# A nanobody against Trypanosoma heat shock protein 67Bb

The target is heat shock protein 67Bb from Trypanosoma, or possibly one domain of it. The site spans helical segments rich in acidic residues, a short strand and the adjoining loops. The binder is a 126-residue nanobody. All structures and binding effects described here come from computational models, and none is an experimental finding.

Target sequence: MPLNYDQMVDLVNRNQSGESHIPIIDVRGEDEVSDTGMIPTAVNVPLNELADAVHLKDSAFAEKYGSEKPEKSKPVVLYCLKGMRAEKAREVLEQEGYTAINTYPGSWEEWSAHH

Starting nanobody: EVQLVESGGGLVQAGDSLRLSCTASGRTFNIFLTAWFRQAPGKEREFVSVIKLSNGYKDYADSVRGRFSISADSAKNTVYLQMNSLKPEDTAVYYCAVSKSSRFRYARNLDKYSHWGQGTQVTVSS

Computed backbone of the complex, before any changes:
Amino acid sequence: MPLNYDQMVDLVNRNQSGESHIPIIDVRGEDEVSDTGMIPTAVNVPLNELADAVHLKDSAFAEKYGSEKPEKSKPVVLYCLKGMRAEKAREVLEQEGYTAINTYPGSWEEWSAHH
Amino acid sequence: EVQLVESGGGLVQAGDSLRLSCTASGRTFNIFLTAWFRQAPGKEREFVSVIKLSNGYKDYADSVRGRFSISADSAKNTVYLQMNSLKPEDTAVYYCAVSKSSRFRYARNLDKYSHWGQGTQVTVSS
Repeated sequence: MPLNYDQMVDLVNRNQSGESHIPIIDVRGEDEVSDTGMIPTAVNVPLNELADAVHLKDSAFAEKYGSEKPEKSKPVVLYCLKGMRAEKAREVLEQEGYTAINTYPGSWEEWSAHH
Repeated sequence: EVQLVESGGGLVQAGDSLRLSCTASGRTFNIFLTAWFRQAPGKEREFVSVIKLSNGYKDYADSVRGRFSISADSAKNTVYLQMNSLKPEDTAVYYCAVSKSSRFRYARNLDKYSHWGQGTQVTVSS
């Protein structure tokens, strides 16, 4: 399901307060994220690593990315720069058995324009 | 660029506690990791603890696990190291360091960190 900007702000606030634990994944390249920052509470898993990343054991995922691996049956939110890679990431996770995949199509471009 | 200022060091007795602070200023928007390292006289700088600022994920050196606690206050751009049950072997200059890398891998390695504070002395007497 696509989220709009107001829904993303609400999710970030709930994640920051501990009211929610829904993972937000930035699928941009590491260099892009290093140059700009990320949406608060997000973790960076580049699109070209995503399939391999979800096949890691939980401990190996945490060691590499510094977060818990998203559970296949629970919600996850994907974003990138402009939305296209997030849609490809959704397809990757669908093939890997994830059942509650959401996207933020406005992505970093929209988020950074407001912040 | 980013500047880091450590504070809170001092002279204490074994068993005491101290809280170190690392306050970041300047360009902080892409700082993802803040770590503490320490260097005793004649020894190489060694990893103490790290926190991932986006989600609070933490790691500790085995020598301090259970005694030290790392935390962050994003509103103040400050990372804390709470050091409990201090031992003489904890005596060192403590440095904070930050990384712009979004990856947690190699967070214990010195070369992960691009910017360093000047250090604060912690001395623990018997």

Numbering runs sequentially along each chain rather than by an antibody scheme. In the starting model, the binder's CDR1 lies along target residues Val33 to Met38, and CDR2 bridges the target's Ala42 and its Ala62 to Gly66 stretch. CDR3 follows that same stretch and also reaches the target's Glu30, Ser34, Asn44 and Glu49. Each step mutates the current lead, meaning the best design so far, and is judged against it.

## Around the target's Glu30, Ala42 and Asn44

In step 1, p.Ser102Asn + p.Arg103Gly may render the binder far less potent than the current lead, here the starting design, according to the prediction. In CDR3, Ser102 rests against the target's Asn44 and hydrogen-bonds to it, while Arg103 forms salt bridges with the target's Glu30 and Glu49. The variant cannot be placed reliably, so there are no new contacts to read. Glycine removes the positive charge and asparagine needs more room than serine, but this step cannot apportion the loss.

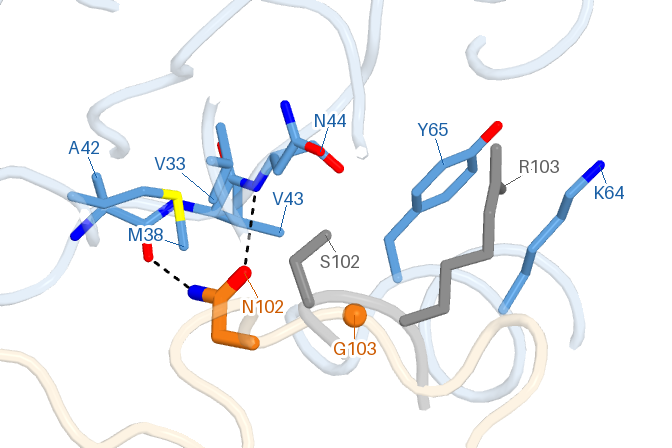
The p.Ser102Asn + p.Arg103Gly mutations near target Val43, Asn44, Lys64 and Tyr65, with old side chains in gray, new ones in orange and target residues in blue. Each close-up shows one of several predicted models, with close polar atoms joined by dashes; the text counts only contacts that most of the models share.

Step 2 assesses p.Ser54Gly, and the binder is predicted to outperform the current lead. Ser54, in CDR2, hydrogen-bonds to the backbone of the target's Ala42. Glycine gives that up and only grazes the target's Thr41, so the contacts alone do not explain the gain. Perhaps losing the side chain lets the turn adopt a more comfortable backbone conformation. The mutation is carried forward.

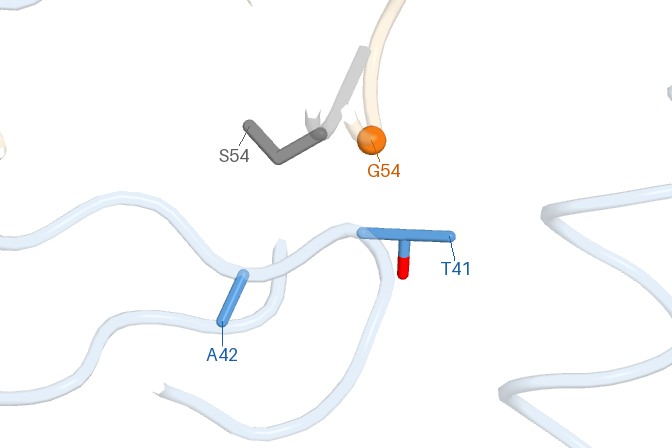
The p.Ser54Gly mutation beside target Thr41 and Ala42.

At step 3, the binder carrying p.Ser101Asn shows a predicted loss of affinity in comparison to the current lead. Ser101, in CDR3, hydrogen-bonds to the target's Glu30, whereas asparagine merely brushes it. An amide can donate to a carboxylate perfectly well, so the trouble is probably geometric, with the short hydroxyl better placed to make the bond. Serine stays.

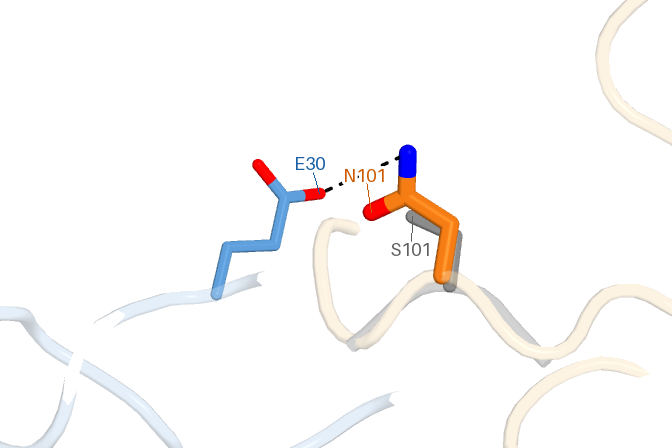
The p.Ser101Asn mutation beside target Glu30.

## CDR1 and the target's Val33 to Met38 patch

In step 4, p.Phe32His is expected to make the binder much less potent than the current lead. Phe32, in CDR1, lies against the target's Val33, Gly37 and Met38, and histidine touches the same residues. Over in CDR2, however, Lys52 loses its hydrogen bond to the backbone of the target's Tyr65. A polar ring probably pays to shed water against this greasy patch, and the lost bond suggests a disturbance beyond CDR1. Phenylalanine remains for the next step.

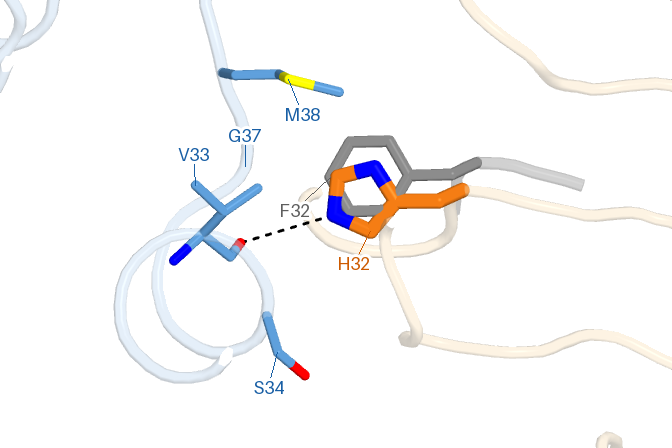
The p.Phe32His mutation with target Val33, Ser34, Gly37 and Met38.

Step 5 tries p.Phe32Lys, and the modelled binder underperforms the current lead by a wide margin. The phenyl ring's contacts with the target's Val33, Gly37 and Met38 give way to an uncertain binding mode. Lysine has a hydrocarbon stem, but it ends in a charge that these residues can do little to compensate, which is the likely problem. The lead is unchanged.

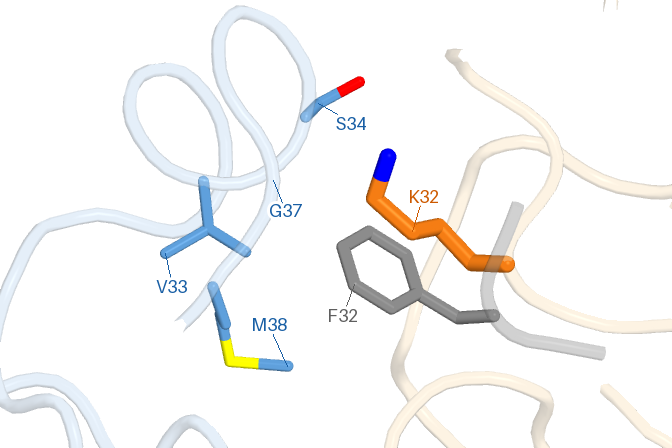
The p.Phe32Lys mutation with target Val33, Ser34, Gly37 and Met38.

In comparison to the current lead, the binder carrying p.Phe32Leu in step 6 shows a computed gain in affinity. Leucine makes only glancing contact with the target's Val33 and Met38, less than phenylalanine does. Meanwhile the binder's Gly54 gains a main-chain hydrogen bond with the backbone of the target's Thr41. My reading is that a smaller, still nonpolar residue lets CDR2 settle closer, without the cost of polarity that histidine and lysine bring. Leu32 joins Gly54 in the lead.

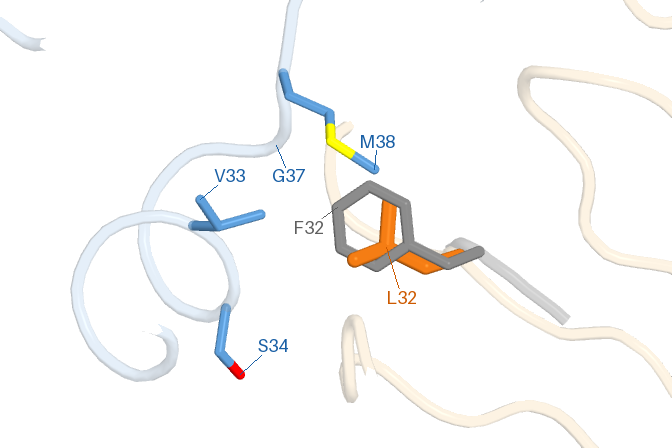
The p.Phe32Leu mutation with target Val33, Ser34, Gly37 and Met38.

## The target's Ala62 to Gly66 stretch and its surroundings

In step 7, p.Tyr57Glu + p.Arg105Lys may leave the binder far less potent than the current lead, going by the model. Tyr57, in CDR2, covers the target's Ala62 and Gly66. Arg105, in CDR3, pairs its backbone with those of the target's Glu63 and Lys64, leans on both, and by now forms a salt bridge with Glu63, despite the like charge of Lys64 nearby.

No dependable complex emerges for the variant. Glutamate puts a charge where a ring was, and lysine keeps arginine's charge but loses its reach and flat guanidinium group. Either could be responsible, and both are dropped.

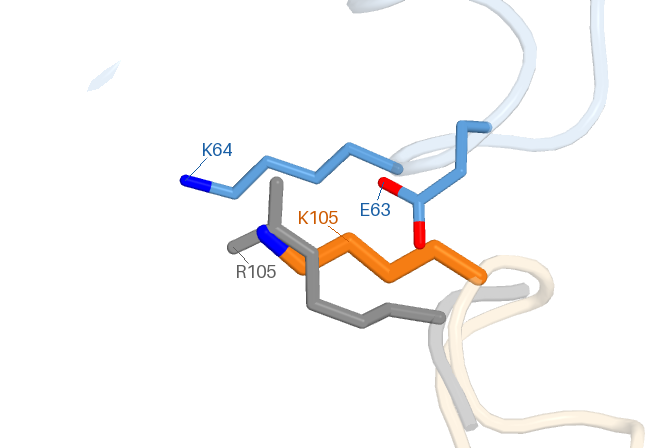
The p.Arg105Lys mutation, laid onto the earlier design's pose, with target Glu63 and Lys64.

Step 8 assesses p.Phe29Leu + p.Tyr57Leu, and the binder is predicted to fall far short of the current lead. Phe29, in CDR1, sits on the target's Thr36, and Tyr57 on the target's Ala62 and Gly66. With both rings replaced, the model finds no convincing fit. A branched side chain may cover such small residues less well than a flat ring, though the two mutations cannot be separated here. Neither is kept.

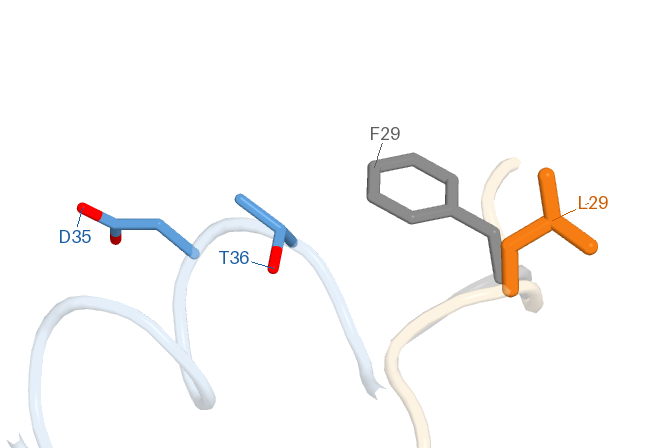
The p.Phe29Leu mutation, laid onto the earlier design's pose, with target Asp35 and Thr36.

At step 9, the binder carrying p.Asn55Gln shows a large predicted loss of affinity against the current lead. Asn55, in CDR2, hydrogen-bonds to the backbone of the target's Gly66, and with glutamine the binder's placement becomes uncertain. The amide is the same, only a methylene farther out. A backbone partner has little freedom to move, so length probably matters here, as may asparagine's aptitude for tight turns. Asn55 is retained.

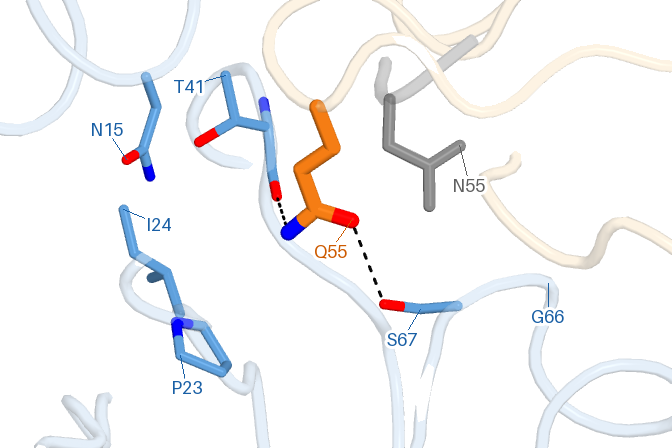
The p.Asn55Gln mutation with target Thr41, Gly66 and Ser67 among the surrounding residues.

In step 10, p.Ser102Tyr is expected to render the binder much less potent than the current lead. Ser102 tucks against the target's Asn44 and hydrogen-bonds to it, while the tyrosine variant has no well-defined position on the target. Tyrosine keeps a hydroxyl but carries it beyond a bulky ring, and I suspect there is no room for that so close to the strand. The mutation is discarded.

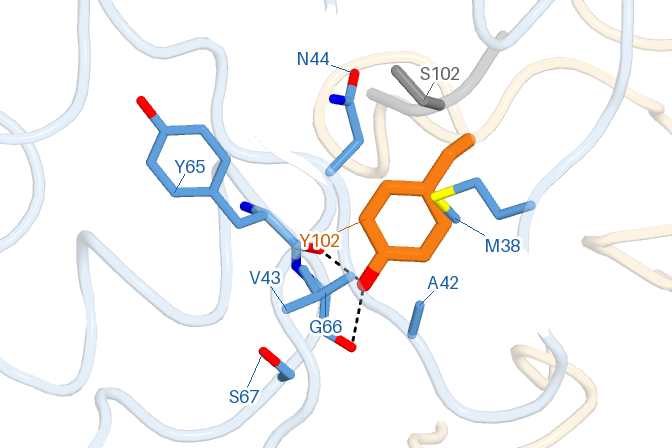
The p.Ser102Tyr mutation with target Met38, Val43, Asn44 and Tyr65 among the surrounding residues.

Step 11 combines p.Asn55Gln + p.Ser102Gln, and the modelled binder does far worse than the current lead. The original residues hydrogen-bond to the target's Gly66 backbone and Asn44, respectively, and neither bond can be followed in the poorly determined variant complex. Since p.Asn55Gln is enough for a large loss on its own, this says little about glutamine at 102. The lead stands.

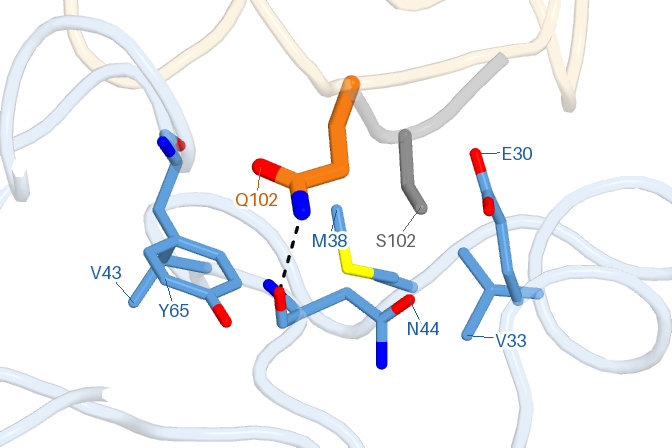
The p.Ser102Gln mutation with target Glu30, Val33, Met38, Val43, Asn44 and Tyr65.

Compared with the current lead, the binder carrying p.Phe104Leu in step 12 shows a steep drop in computed affinity. Phe104, in CDR3, makes a backbone-to-backbone hydrogen bond with the target's Lys64 and lies over the target's Gly66. Leucine could in principle make that bond too, yet the variant does not dock reliably. This points to the ring, which may lie flat on the backbone that a glycine leaves exposed and help hold CDR3 in shape. Phenylalanine stays.

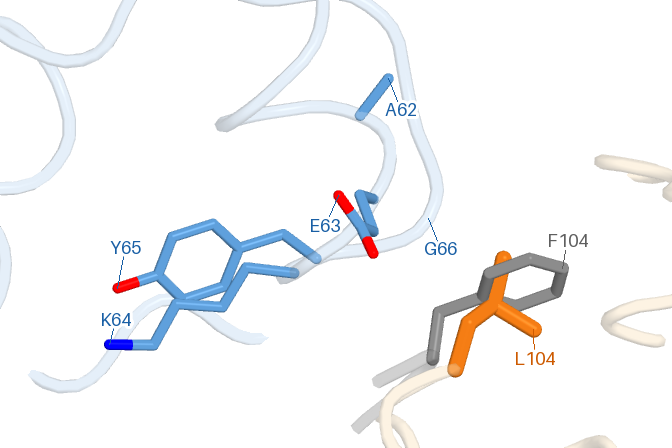
The p.Phe104Leu mutation with target residues Ala62 through Gly66.

In step 13, p.Tyr57Gln is predicted to make the binder far less potent than the current lead. Tyrosine's cover over the target's Ala62 and Gly66 is exchanged for a flexible amide, and no trustworthy arrangement results. Here position 57 changes alone, so the loss belongs to it. A need for a broad aromatic face would fit this result and the earlier pairs containing glutamate or leucine. Tyr57 remains.

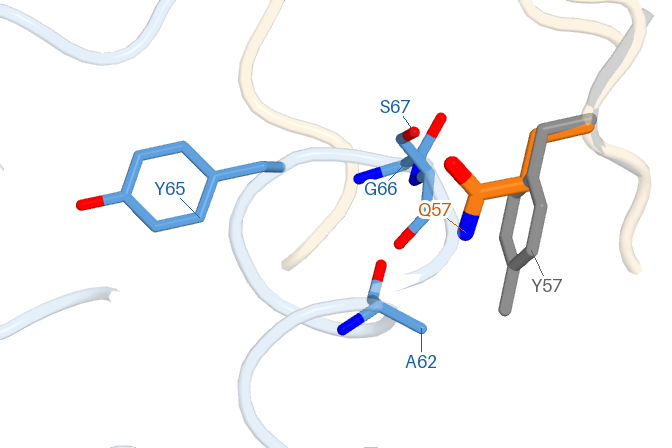
The p.Tyr57Gln mutation, laid onto the earlier design's pose, with target Ala62, Tyr65, Gly66 and Ser67.

## CDR1 and CDR3 along the target's Glu30 to Thr41 segment

Step 14 assesses p.Asn30Ser + p.Gly54Arg, and the binder is computed to underperform the current lead badly. Asn30, in CDR1, hydrogen-bonds to the backbone of the target's Ser34, and Gly54 pairs with the backbone of the target's Thr41. The variant's contacts are too uncertain to describe. Serine may be too short to reach, while arginine adds bulk where even serine was less favorable than glycine. The cause remains unresolved, and both mutations are set aside.

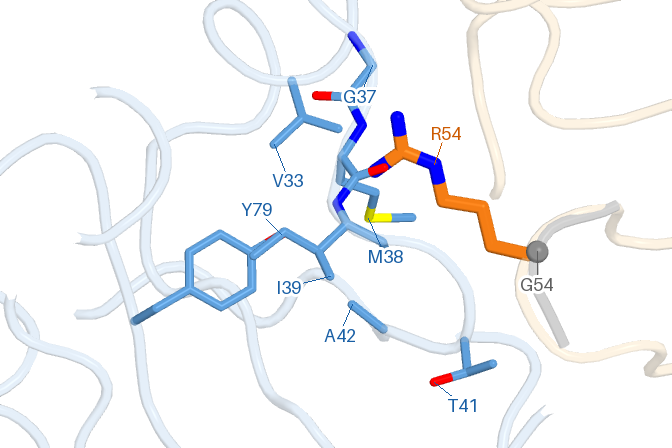
The p.Gly54Arg mutation, laid onto the earlier design's pose, with target Met38, Ile39, Thr41 and Ala42 among the surrounding residues.

At step 15, the binder carrying p.Asn30Trp shows a large loss of predicted affinity relative to the current lead. The compact amide that bonds to the target's Ser34 backbone becomes a large indole, and the model no longer settles on a binding mode. Tryptophan does have a hydrogen-bond donor, but probably cannot present it from the same spot. Asn30 is kept.

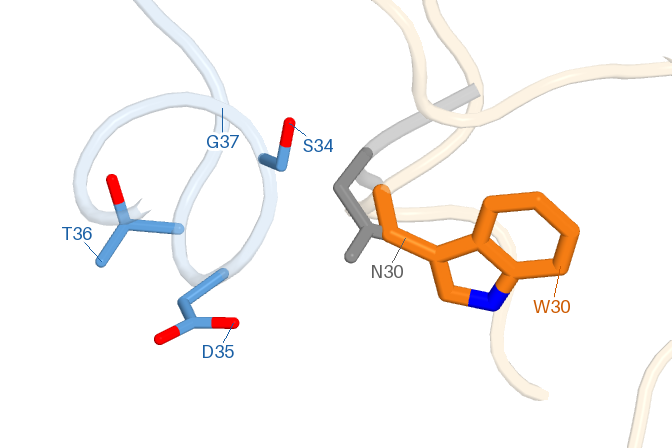
The p.Asn30Trp mutation with target Ser34, Asp35, Thr36 and Gly37.

In step 16, p.Arg103Gly alone may render the binder far less potent than the current lead, by the model's estimate. Arg103 lies along the target's Glu30 and pairs its charge with both Glu30 and Glu49, apparently outweighing repulsion from the target's Lys64. Glycine offers none of this, also loosens the loop, and yields no credible complex. This mutation could account for step 1 by itself, which leaves asparagine at 102 an open question. Arginine stays.

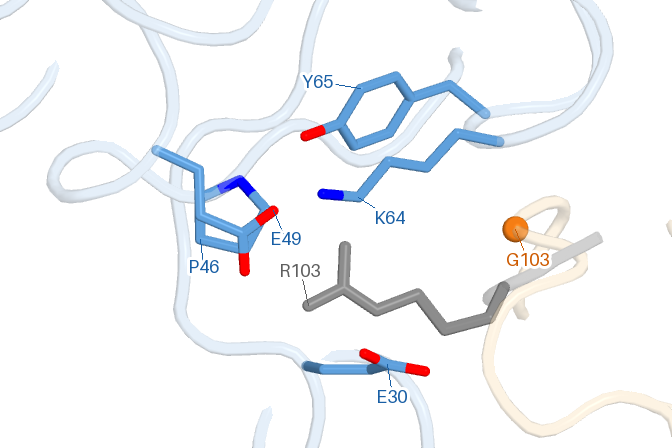
The p.Arg103Gly mutation with target Glu30, Pro46, Glu49, Lys64 and Tyr65.

Step 17 tests p.Ser101Gly + p.Phe104Glu, and the binder is expected to trail the current lead by a long way. In this lead, Ser101 only skims the target's Glu30 and Ser34, while Phe104 still bonds to the target's Lys64 backbone and covers Gly66. The variant cannot be positioned with any assurance. Step 12 makes the missing ring my main suspect, and an acid near the target's Glu63 may add to the cost, but glycine's share is unknown. Neither mutation is adopted.

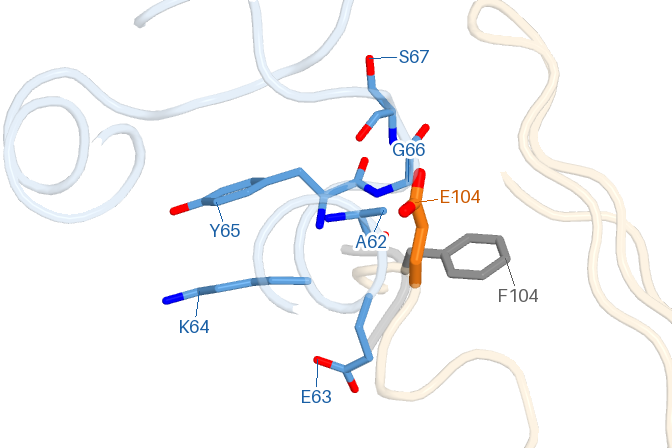
The p.Phe104Glu mutation, laid onto the earlier design's pose, with target residues Ala62 through Ser67.

In comparison to the current lead, the binder carrying p.Phe29Tyr + p.Thr34Ala in step 18 shows a predicted gain in affinity. In CDR1, Tyr29 rests on the target's Thr36 just as phenylalanine does, and binder position 34 makes no lasting target contact as either threonine or alanine. These contacts do not explain the improvement. The added hydroxyl might suit a polar rim, or alanine might adjust the loop's seating, but neither can take the credit alone. Both are carried forward.

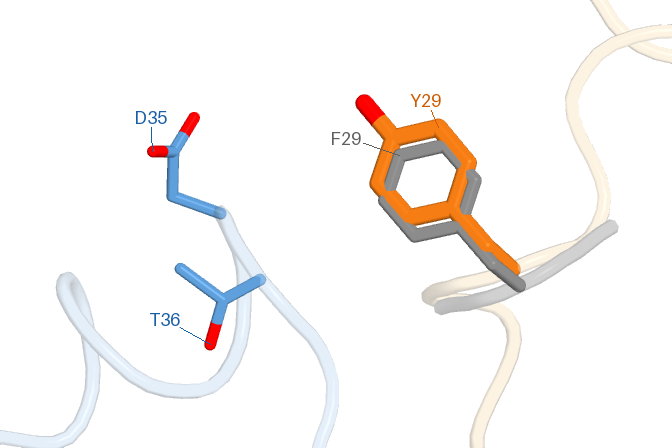
The p.Phe29Tyr mutation with target Asp35 and Thr36.

## The whole interface

The best design overall carries p.Phe29Tyr + p.Phe32Leu + p.Thr34Ala + p.Ser54Gly. It is predicted to bind far better than the starting nanobody, and its interface is modelled with confidence.

Final nanobody: EVQLVESGGGLVQAGDSLRLSCTASGRTYNILLAAWFRQAPGKEREFVSVIKLGNGYKDYADSVRGRFSISADSAKNTVYLQMNSLKPEDTAVYYCAVSKSSRFRYARNLDKYSHWGQGTQVTVSS

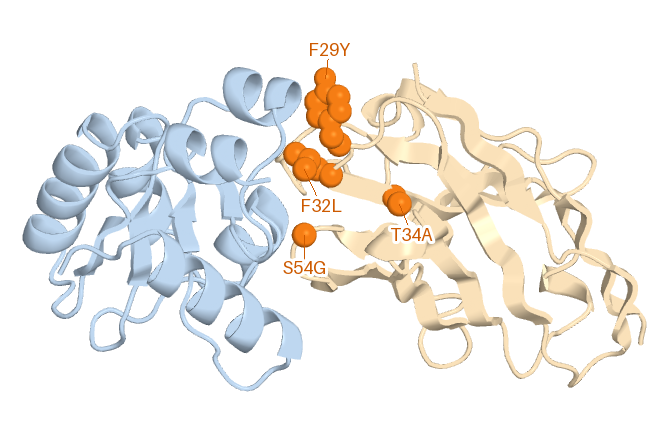
The whole final complex, with the target in pale blue, the binder in pale orange and the side chains that differ from the start as orange spheres.

The predictions favor leaving CDR3 intact. Arg103 supplies a long, positive side chain for the target's Glu30 and Glu49, and the small hydroxyls of Ser101 and Ser102 bond to the target's Glu30 and Asn44. Phe104 lays a ring over the target's Tyr65 and Gly66 and, with Arg105, pairs with the adjacent target backbone. Arg105 also forms a salt bridge with the target's Glu63, although it is never varied alone.

In CDR2, the models favor an aromatic Tyr57 over the target's Ala62 and Gly66, the short amide of Asn55 at the Gly66 backbone, and glycine at 54 against the target's Thr41. Lys52, never mutated, bonds to the target's Tyr65 backbone. In CDR1 they favor Asn30 at the target's Ser34 backbone and a modest nonpolar residue at 32, where leucine makes no substantial contact in the final model. Tyr29 keeps a ring on the target's Thr36, and is supported only together with the binder's Ala34.

The changes to avoid, on these predictions, are a polar or charged residue at binder position 32, longer or bulkier side chains at 30, 55, 101 and 102, loss of the ring at 57 or 104, and removal of Arg103. This target appears to want short polar groups placed precisely, flat rings over its smallest residues, and positive charge at its glutamates.